Substitutions in a minibinder for a LytTR-type domain protein

The target is the HTH LytTR-type domain-containing protein from Arcticibacterium luteifluviistationis.

Target sequence: MKILNQPKFLNQTEPSMISHLQASSNYTVLTMKNGKKLISAYHLKTFEILFSDEDFIRINRANLVNSSFIKRTVLSDHGIYIQLKNKEEILIPRRRKAMLQEKYPNLFTTSQTTL

Starting binder sequence: QEFANLSEEERRILERAFREFKRAFRSGKLTDEMVSRFIDVLKKFGFNVIELDESSGSVRLIAVAQ

Predicted structure:
Amino acid sequence: MKILNQPKFLNQTEPSMISHLQASSNYTVLTMKNGKKLISAYHLKTFEILFSDEDFIRINRANLVNSSFIKRTVLSDHGIYIQLKNKEEILIPRRRKAMLQEKYPNLFTTSQTTL
Amino acid sequence: QEFANLSEEERRILERAFREFKRAFRSGKLTDEMVSRFIDVLKKFGFNVIELDESSGSVRLIAVAQ
Repeated sequence: MKILNQPKFLNQTEPSMISHLQASSNYTVLTMKNGKKLISAYHLKTFEILFSDEDFIRINRANLVNSSFIKRTVLSDHGIYIQLKNKEEILIPRRRKAMLQEKYPNLFTTSQTTL
Repeated sequence: QEFANLSEEERRILERAFREFKRAFRSGKLTDEMVSRFIDVLKKFGFNVIELDESSGSVRLIAVAQ
């Protein structure tokens, strides 16, 4: 297997310090647990591959989340979402719920209903 | 110095784009389109990462090998 080059800034940034990553047009925003943000020209998929051995969960097309930063899963009038420890909310698409529930059953064992 | 290997015209382009980006960030007016355009500029000059600190308003450009 060929060793792929990885972004050098990751040599100085541990994955455990990242709360979540969000895709945008031609860049990815990494939100650090301390609140700082990195804007990277790499696509979200690049980070999904780089972090495949880490506890990150691809919630939807735009969001890759460190499982350690998830506070709970919430059922609401508008669907099911992940609430992060910084109180940000990320929608779980209906088409991904079954797969996420099967692959990460603990994600759904702490859910709460908020109305 | 990150700008040392650029032609004078290239340096002016990068500096102008960087100033515009910083002003938008510090004023709270930074849009997805502004970030996308600045990323396209940065890639031409070998920068791939922008570090933002909302508390201080600081912006740093980071060159990363591909």

Every structure and effect described here comes from a computer prediction of the interface, not from a measurement.

1. Which label fits S36R, V49L and L52D together: beneficial, detrimental or neutral? Result: Strongly detrimental, as predicted against the starting design, which remains the running best. Originally, binder Ser36 in helix 2 hydrogen-bonds to target Asn26. On the binder's strand, Val49 rests against target Phe9 and Ser40, and Leu52 against target Ile39. The variant cannot be placed reliably on the target, so its contacts are unknown. A charged aspartate would plausibly suit that nonpolar isoleucine poorly.

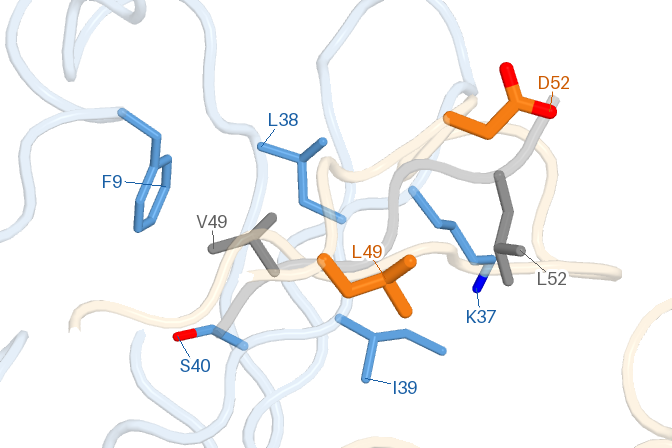
L52D and V49L, overlaid on the earlier pose near target Phe9, Lys37 and Ile39, with old side chains gray, new ones orange and target residues blue. Throughout, dashed lines are the polar contacts of just the one model drawn; the text follows the consensus of the predictions, so the two can differ.

2. Are N48E, I50V and A63N harmful or helpful? Result: Helpful, the prediction suggests, and all three enter the running best. In a binder loop, Glu48 keeps asparagine's backbone hydrogen bond with target Ala41 and adds packing and a hydrogen bond to target Tyr42. Binder Val50 preserves the backbone pairing and packing with target Ile39, while position 63 has no steady contact either way. Glutamate's longer reach may explain the gain, though this round does not isolate it.

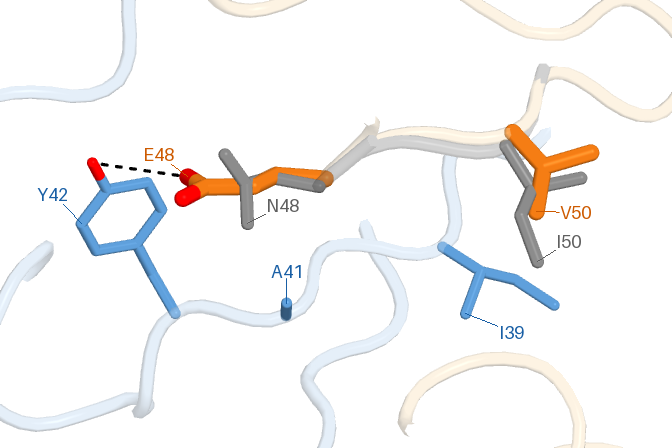
N48E and I50V beside target Ile39, Ala41 and Tyr42.

3. Tighter or looser binding after V49L and L52F? Result: Much looser, by prediction. Both strand positions keep their partners, with binder Leu49 also reaching target Ile39 and binder Phe52 adding packing against target Lys37. Other contacts shift, and binder Val50 stops packing against target Ile39. The larger side chains may crowd the paired strands despite touching more residues.

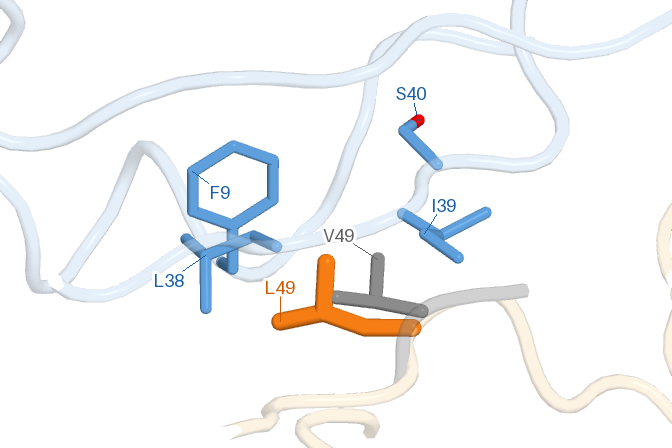
V49L with target Phe9, Leu38, Ile39 and Ser40.

4. Do V35I, V49G and A65P reduce binding to the target? Result: No, they increase predicted binding, and all three are carried forward. In helix 2, binder Ile35 meets target Tyr27 and Ile39 as valine did, with one more carbon. Binder Gly49 gives up valine's packing on target Phe9, Leu38 and Ser40, while binder Ile62 gains contact with target Leu38. Loop position 65 has no steady partner. Removing the side chain at 49 may let its neighbours settle closer, but the credit cannot be divided.

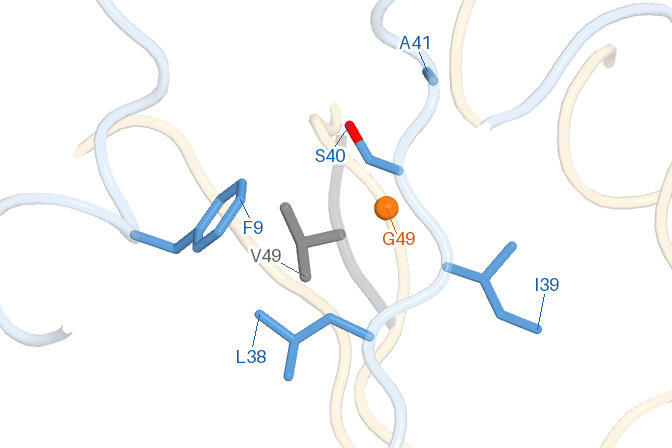
V49G near target Phe9 and the stretch from Leu38 to Ala41.

5. Is the pair E48W and L52S beneficial, detrimental or neutral? Result: Detrimental, by a wide predicted margin. In the running best, binder Glu48 now also hydrogen-bonds to the backbone of target Lys8. Tryptophan lies against target Pro7, Phe9 and Tyr42 but lacks that bond. Binder Ser52 keeps backbone pairing with target Lys37 yet loses leucine's packing against target Ile39. Either loss could matter.

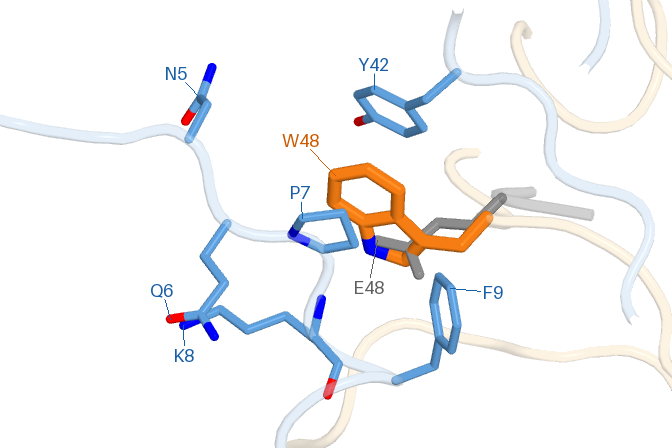
E48W among target Pro7, Lys8, Phe9 and Tyr42.

6. Are I35L, E48S and P65V harmful or helpful? Result: Very harmful, according to the prediction. Binder Ser48 retains only the backbone bond with target Ala41, losing target Pro7, Lys8 and Tyr42. Binder Leu35 still meets target Tyr27 and Ile39, and binder Val65 merely grazes target Lys8. Serine seems too short to replace glutamate, although leucine's different shape may also contribute.

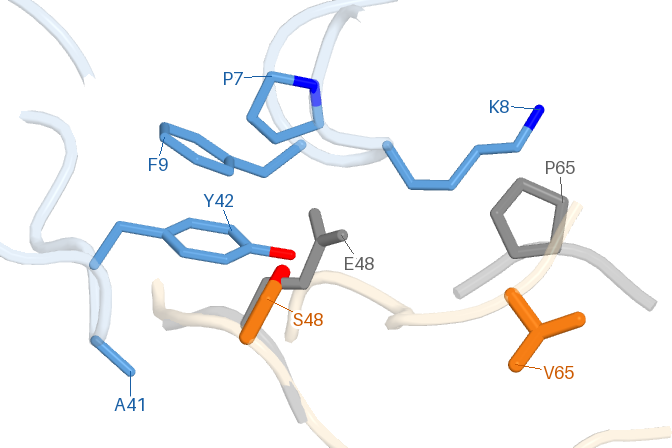
E48S and P65V with target Pro7, Lys8, Ala41 and Tyr42.

7. Tighter or looser binding after D32E and I62L? Result: Tighter in the prediction, so both join the running best. In helix 2, binder Asp32 hydrogen-bonds to target Tyr27, whereas Glu32 only brushes target Ser24 and Tyr27. Binder Leu62, in a loop, keeps isoleucine's contacts with target Phe9 and Leu38, and binder Glu48 gains packing against that same phenylalanine. A better fit there is possible, but the contacts do not clearly explain the gain.

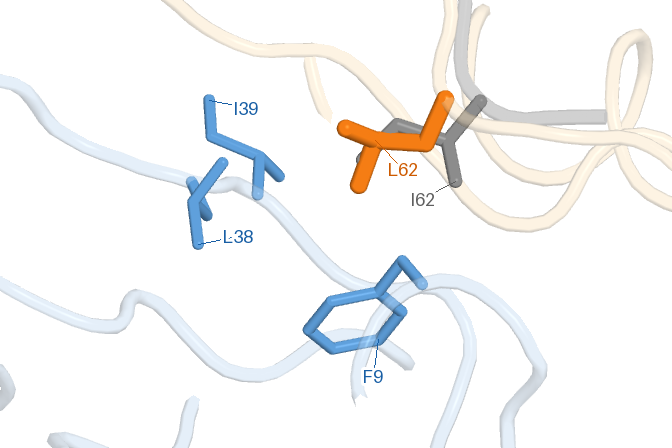
I62L beside target Phe9, Leu38 and Ile39.

8. Do E48S and D53V reduce binding to the target? Result: Yes, predicted binding falls sharply. Binder Ser48 still touches target Phe9 and Tyr42 but loses glutamate's hydrogen bonds to the backbone of target Lys8 and Phe9. On the strand, binder Val53 lies against target Lys36 as aspartate did. The lost bonds are a likely cause, though removing a negative charge beside a lysine may add to the cost.

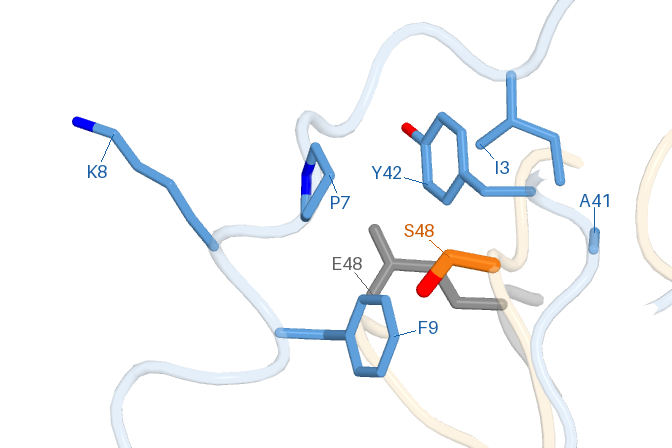
E48S near target Pro7, Lys8, Phe9 and Tyr42.

9. Which label fits K44A, S55R and V64G: beneficial, detrimental or neutral? Result: Neutral in the prediction, leaving the running best unchanged. Binder position 44 in helix 2 and loop positions 55 and 64 make no lasting target contact before or after, which probably explains their tolerance. A new hydrogen bond from binder Ser36 to target Ser25 brings no evident benefit.

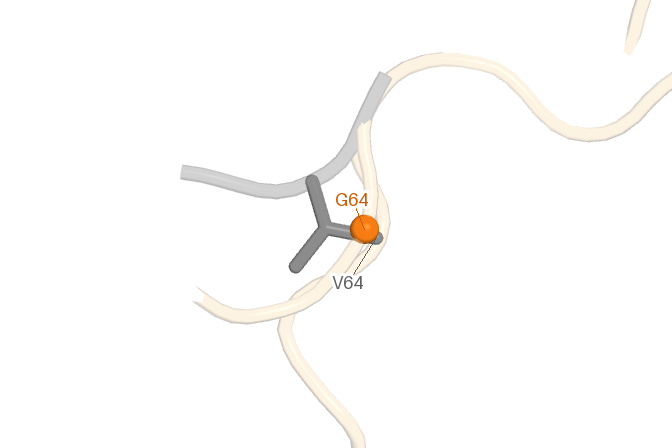
V64G, with no target residue near enough to draw.

10. Are I35W, E51Y and L52V harmful or helpful? Result: Harmful, with a large predicted loss. All three keep their partners: target Tyr27 and Ile39 for binder Trp35, target Lys36 and Leu38 for binder Tyr51, and target Lys37 and Ile39 for binder Val52. Two polar contacts appear elsewhere, but binder Glu48 and Val50 stop packing against target Phe9 and Ile39, respectively. The altered side-chain sizes may disturb how the surfaces meet.

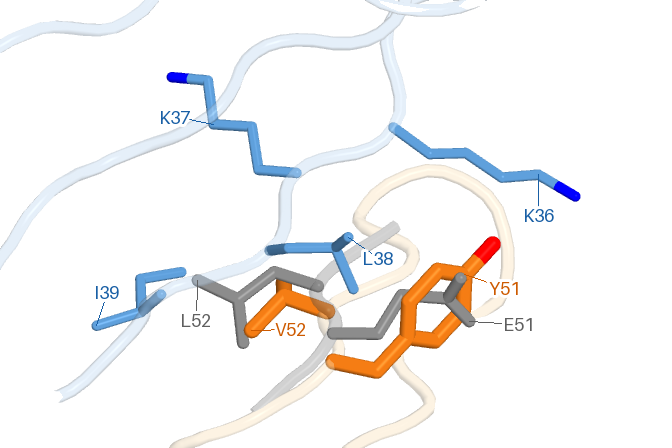
E51Y and L52V along target Lys36 to Ile39.

11. Tighter or looser binding after F21M, E48S and V50L? Result: Far looser, as modelled. Binder Ser48 is left with just the backbone bond to target Ala41. Binder Leu50 keeps valine's contacts with target Ile39, while Met21 in helix 1 loses phenylalanine's faint touch on that residue. Serine at 48 has now accompanied a large loss in three different combinations, making it the leading suspect.

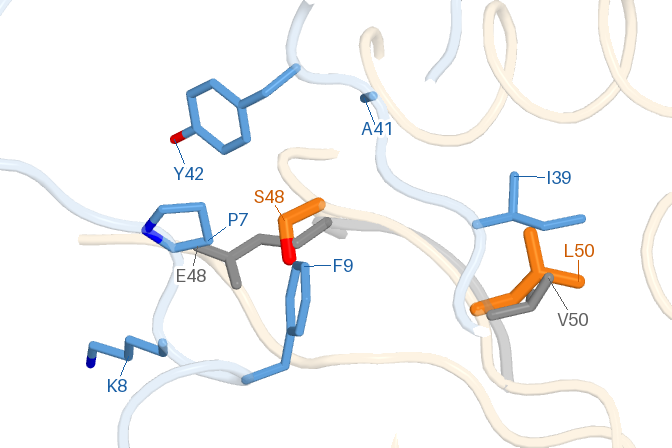
E48S and V50L with target Lys8, Phe9, Ile39, Ala41 and Tyr42.

12. Do I35F and P65I reduce binding to the target? Result: Yes, they greatly reduce computed binding. Binder Phe35 touches target Tyr27 and Ile39 as isoleucine did, but binder Glu48 loses its packing against target Phe9. Since position 65 has no steady partner in either design, the simplest inference is that an aromatic ring fits poorly at 35. An effect of losing the proline remains possible.

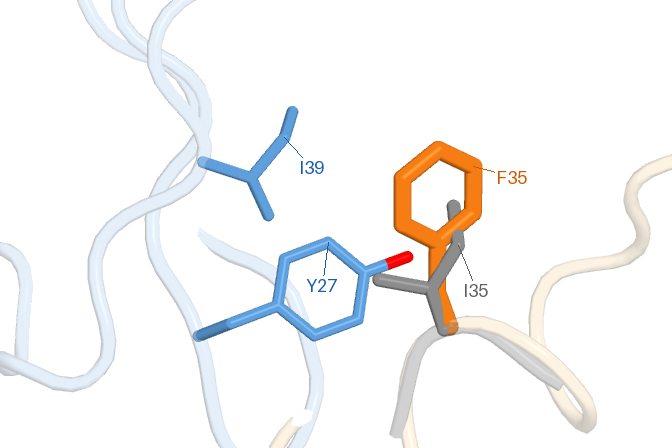
I35F beside target Tyr27 and Ile39.

13. Are E48D, E51A and P65R beneficial, detrimental or neutral? Result: Neutral by prediction, and they are not carried forward. Binder Asp48 makes fewer contacts than glutamate but keeps the hydrogen bond to the backbone of target Lys8, suggesting that a shorter carboxylate can serve. Binder Ala51 largely gives up packing against target Lys36 and Leu38, and Arg65 finds no steady partner. New contacts, including a salt bridge from binder Asp53 to target Lys36, may compensate.

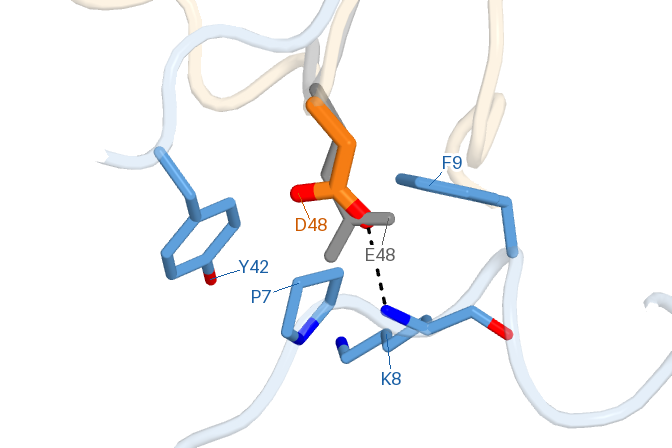
E48D with target Pro7, Lys8, Phe9 and Tyr42.

14. Are I35M, S36I and E48L harmful or helpful? Result: Severely harmful, the modelling suggests. Binder Met35 keeps target Tyr27 but loses target Ile39. Binder Ile36 trades serine's side-chain hydrogen bond to target Asn26 for packing, and the nonpolar Leu48 side chain cannot bond to the backbone of target Lys8 or Phe9. Any of these could be costly, and added hydrogen bonds from binder Glu32 do not rescue the design.

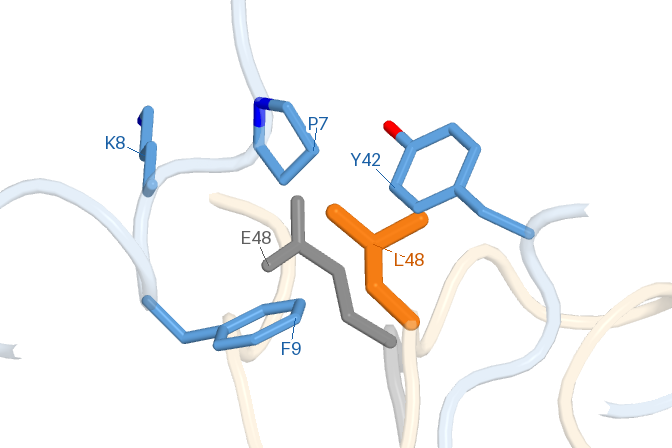
E48L near target Pro7, Lys8, Phe9 and Tyr42.

15. Tighter or looser binding after E20R, K22V and F45L? Result: Neither, really, as predicted binding is about the same and the running best stands. Binder positions 20 and 22 in helix 1 and 45 in helix 2 have no persistent target contact in either design. That is probably why even a charge reversal passes with little effect.

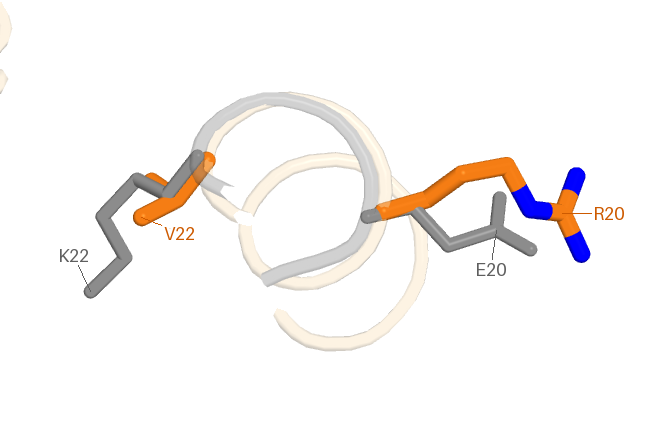
E20R and K22V, with no target residue within drawing range.

16. Do E32I, D40T and L52D reduce binding to the target? Result: Yes, expected binding drops steeply. Binder position 32 remains a glancing contact, and Thr40 in helix 2 preserves aspartate's hydrogen bonding to target Asn26. Binder Asp52 gains a bond to the backbone of target Lys37 but loses target Ile39, while binder Asp53 slips off target Lys36. The extra hydrogen bond appears a poor exchange for leucine's nonpolar packing.

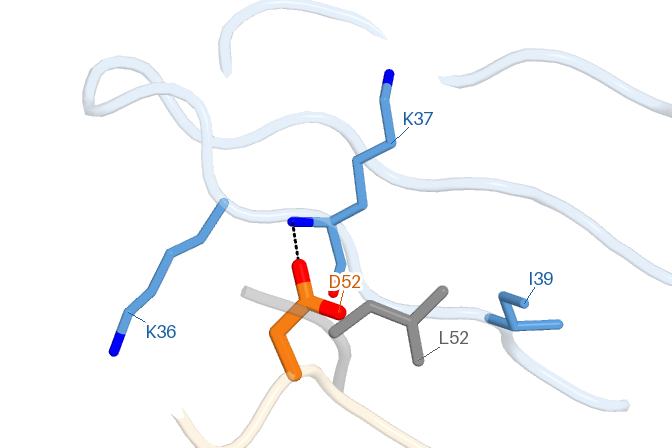
L52D beside target Lys36, Lys37 and Ile39.

17. Which label fits I35E, E48L and P65I: beneficial, detrimental or neutral? Result: Highly detrimental in the prediction. Binder Glu35 adds a hydrogen bond to target Tyr27 but brings a charge against nonpolar target Ile39. Binder Leu48 again lacks the bonds to the backbone of target Lys8 and Phe9. These costs plausibly outweigh the new packing of binder Ile65 against target Gln6 and Pro7.

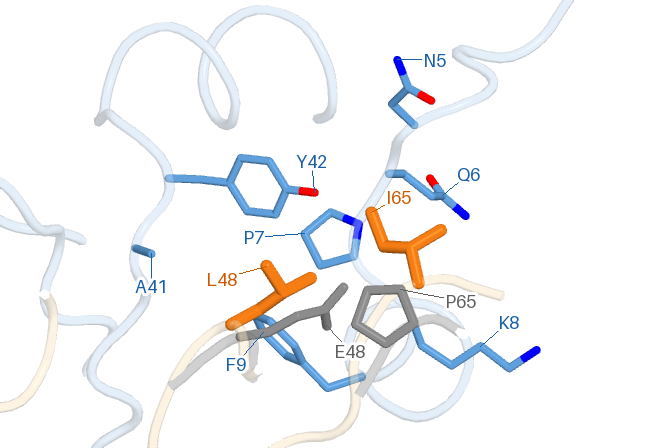
E48L and P65I near target Gln6, Pro7, Lys8, Phe9 and Tyr42.

18. Are S36T, E48Q and E51K harmful or helpful? Result: Harmful, and the predicted drop is large. Binder Gln48 hydrogen-bonds to target Tyr42 and the Phe9 backbone but loses target Lys8. Binder Lys51 keeps target Leu38 and loses target Lys36, perhaps through charge repulsion. Binder Thr36 shifts the side-chain hydrogen bond from target Asn26 to Ser25. Because glutamine resembles glutamate in size, charge may matter at 48, though the other substitutions could be responsible.

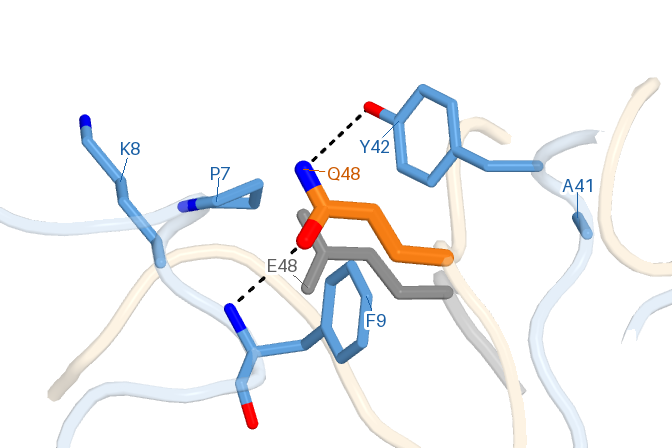
E48Q with target Lys8, Phe9, Ala41 and Tyr42.

19. Tighter or looser binding after E51K, L52N and Q66N? Result: Much looser, as computed. Binder Asn52 loses both the backbone pairing with target Lys37 and the packing against target Ile39. Binder Lys51 and Asp53 both lose target Lys36, while terminal position 66 has no steady contact either way. A polar residue at 52 and a positive charge at 51 may together unseat this end of the strand.

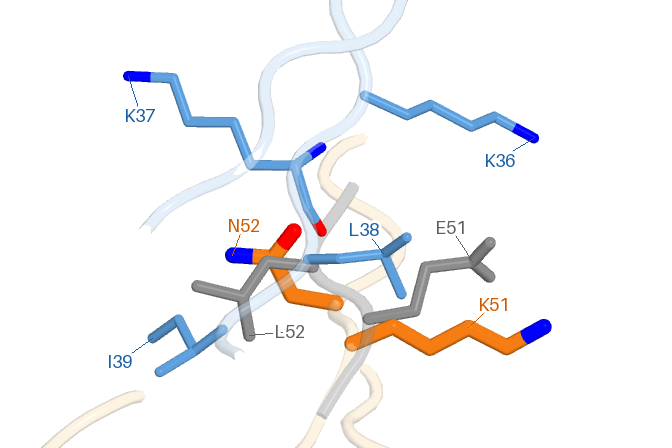
E51K and L52N along target Lys36 to Ile39.

The overall best is the design from round 7, predicted to bind far better than the start. It carries D32E, V35I, N48E, V49G, I50V, I62L, A63N and A65P, and its interface is modelled with confidence.

Final binder sequence: QEFANLSEEERRILERAFREFKRAFRSGKLTEEMISRFIDVLKKFGFEGVELDESSGSVRLLNVPQ

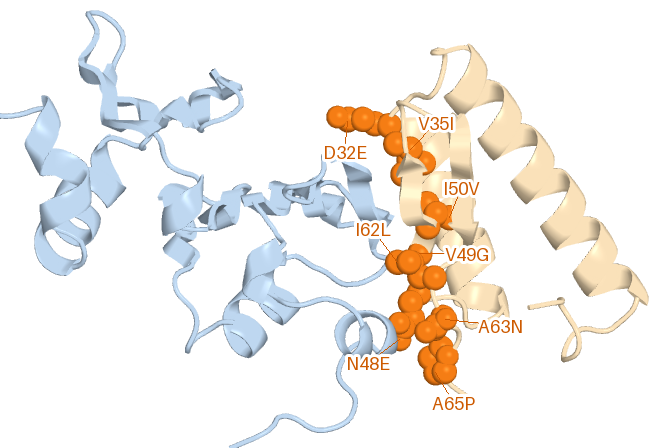
The final complex, with the target pale blue, the binder pale orange and side chains that differ from the start as orange spheres.

What does this target want from a binder? Every round combines substitutions, so preferences at single positions are inferences. The predictions favor a strand that pairs with the target's backbone, through binder Val50 to target Ile39 and binder Leu52 to target Lys37. They also favor nonpolar cover for target Ile39, supplied by binder Ile35, Ile39, Val50 and Leu52. Position 35 seems to suit isoleucine or valine, both branched close to the backbone, and position 52 suits leucine.

At binder position 48, the predictions favor glutamate, or possibly aspartate, hydrogen-bonded to the backbone of target Lys8. Glycine fits at 49, with binder Leu62 covering target Phe9 and Leu38. Around this core, binder Ser36 and Asp40 hydrogen-bond to target Asn26, binder Lys43 rests against target Ala41, and the acidic binder residues Glu51 and Asp53 lie beside target Lys36.

The predictions argue against serine, leucine, glutamine or tryptophan at binder position 48, against leucine, methionine, glutamate or aromatic rings at 35, and against leucine at 49 or lysine at 51. They also favor leaving Leu52 alone, since every replacement tried there accompanies a large predicted loss.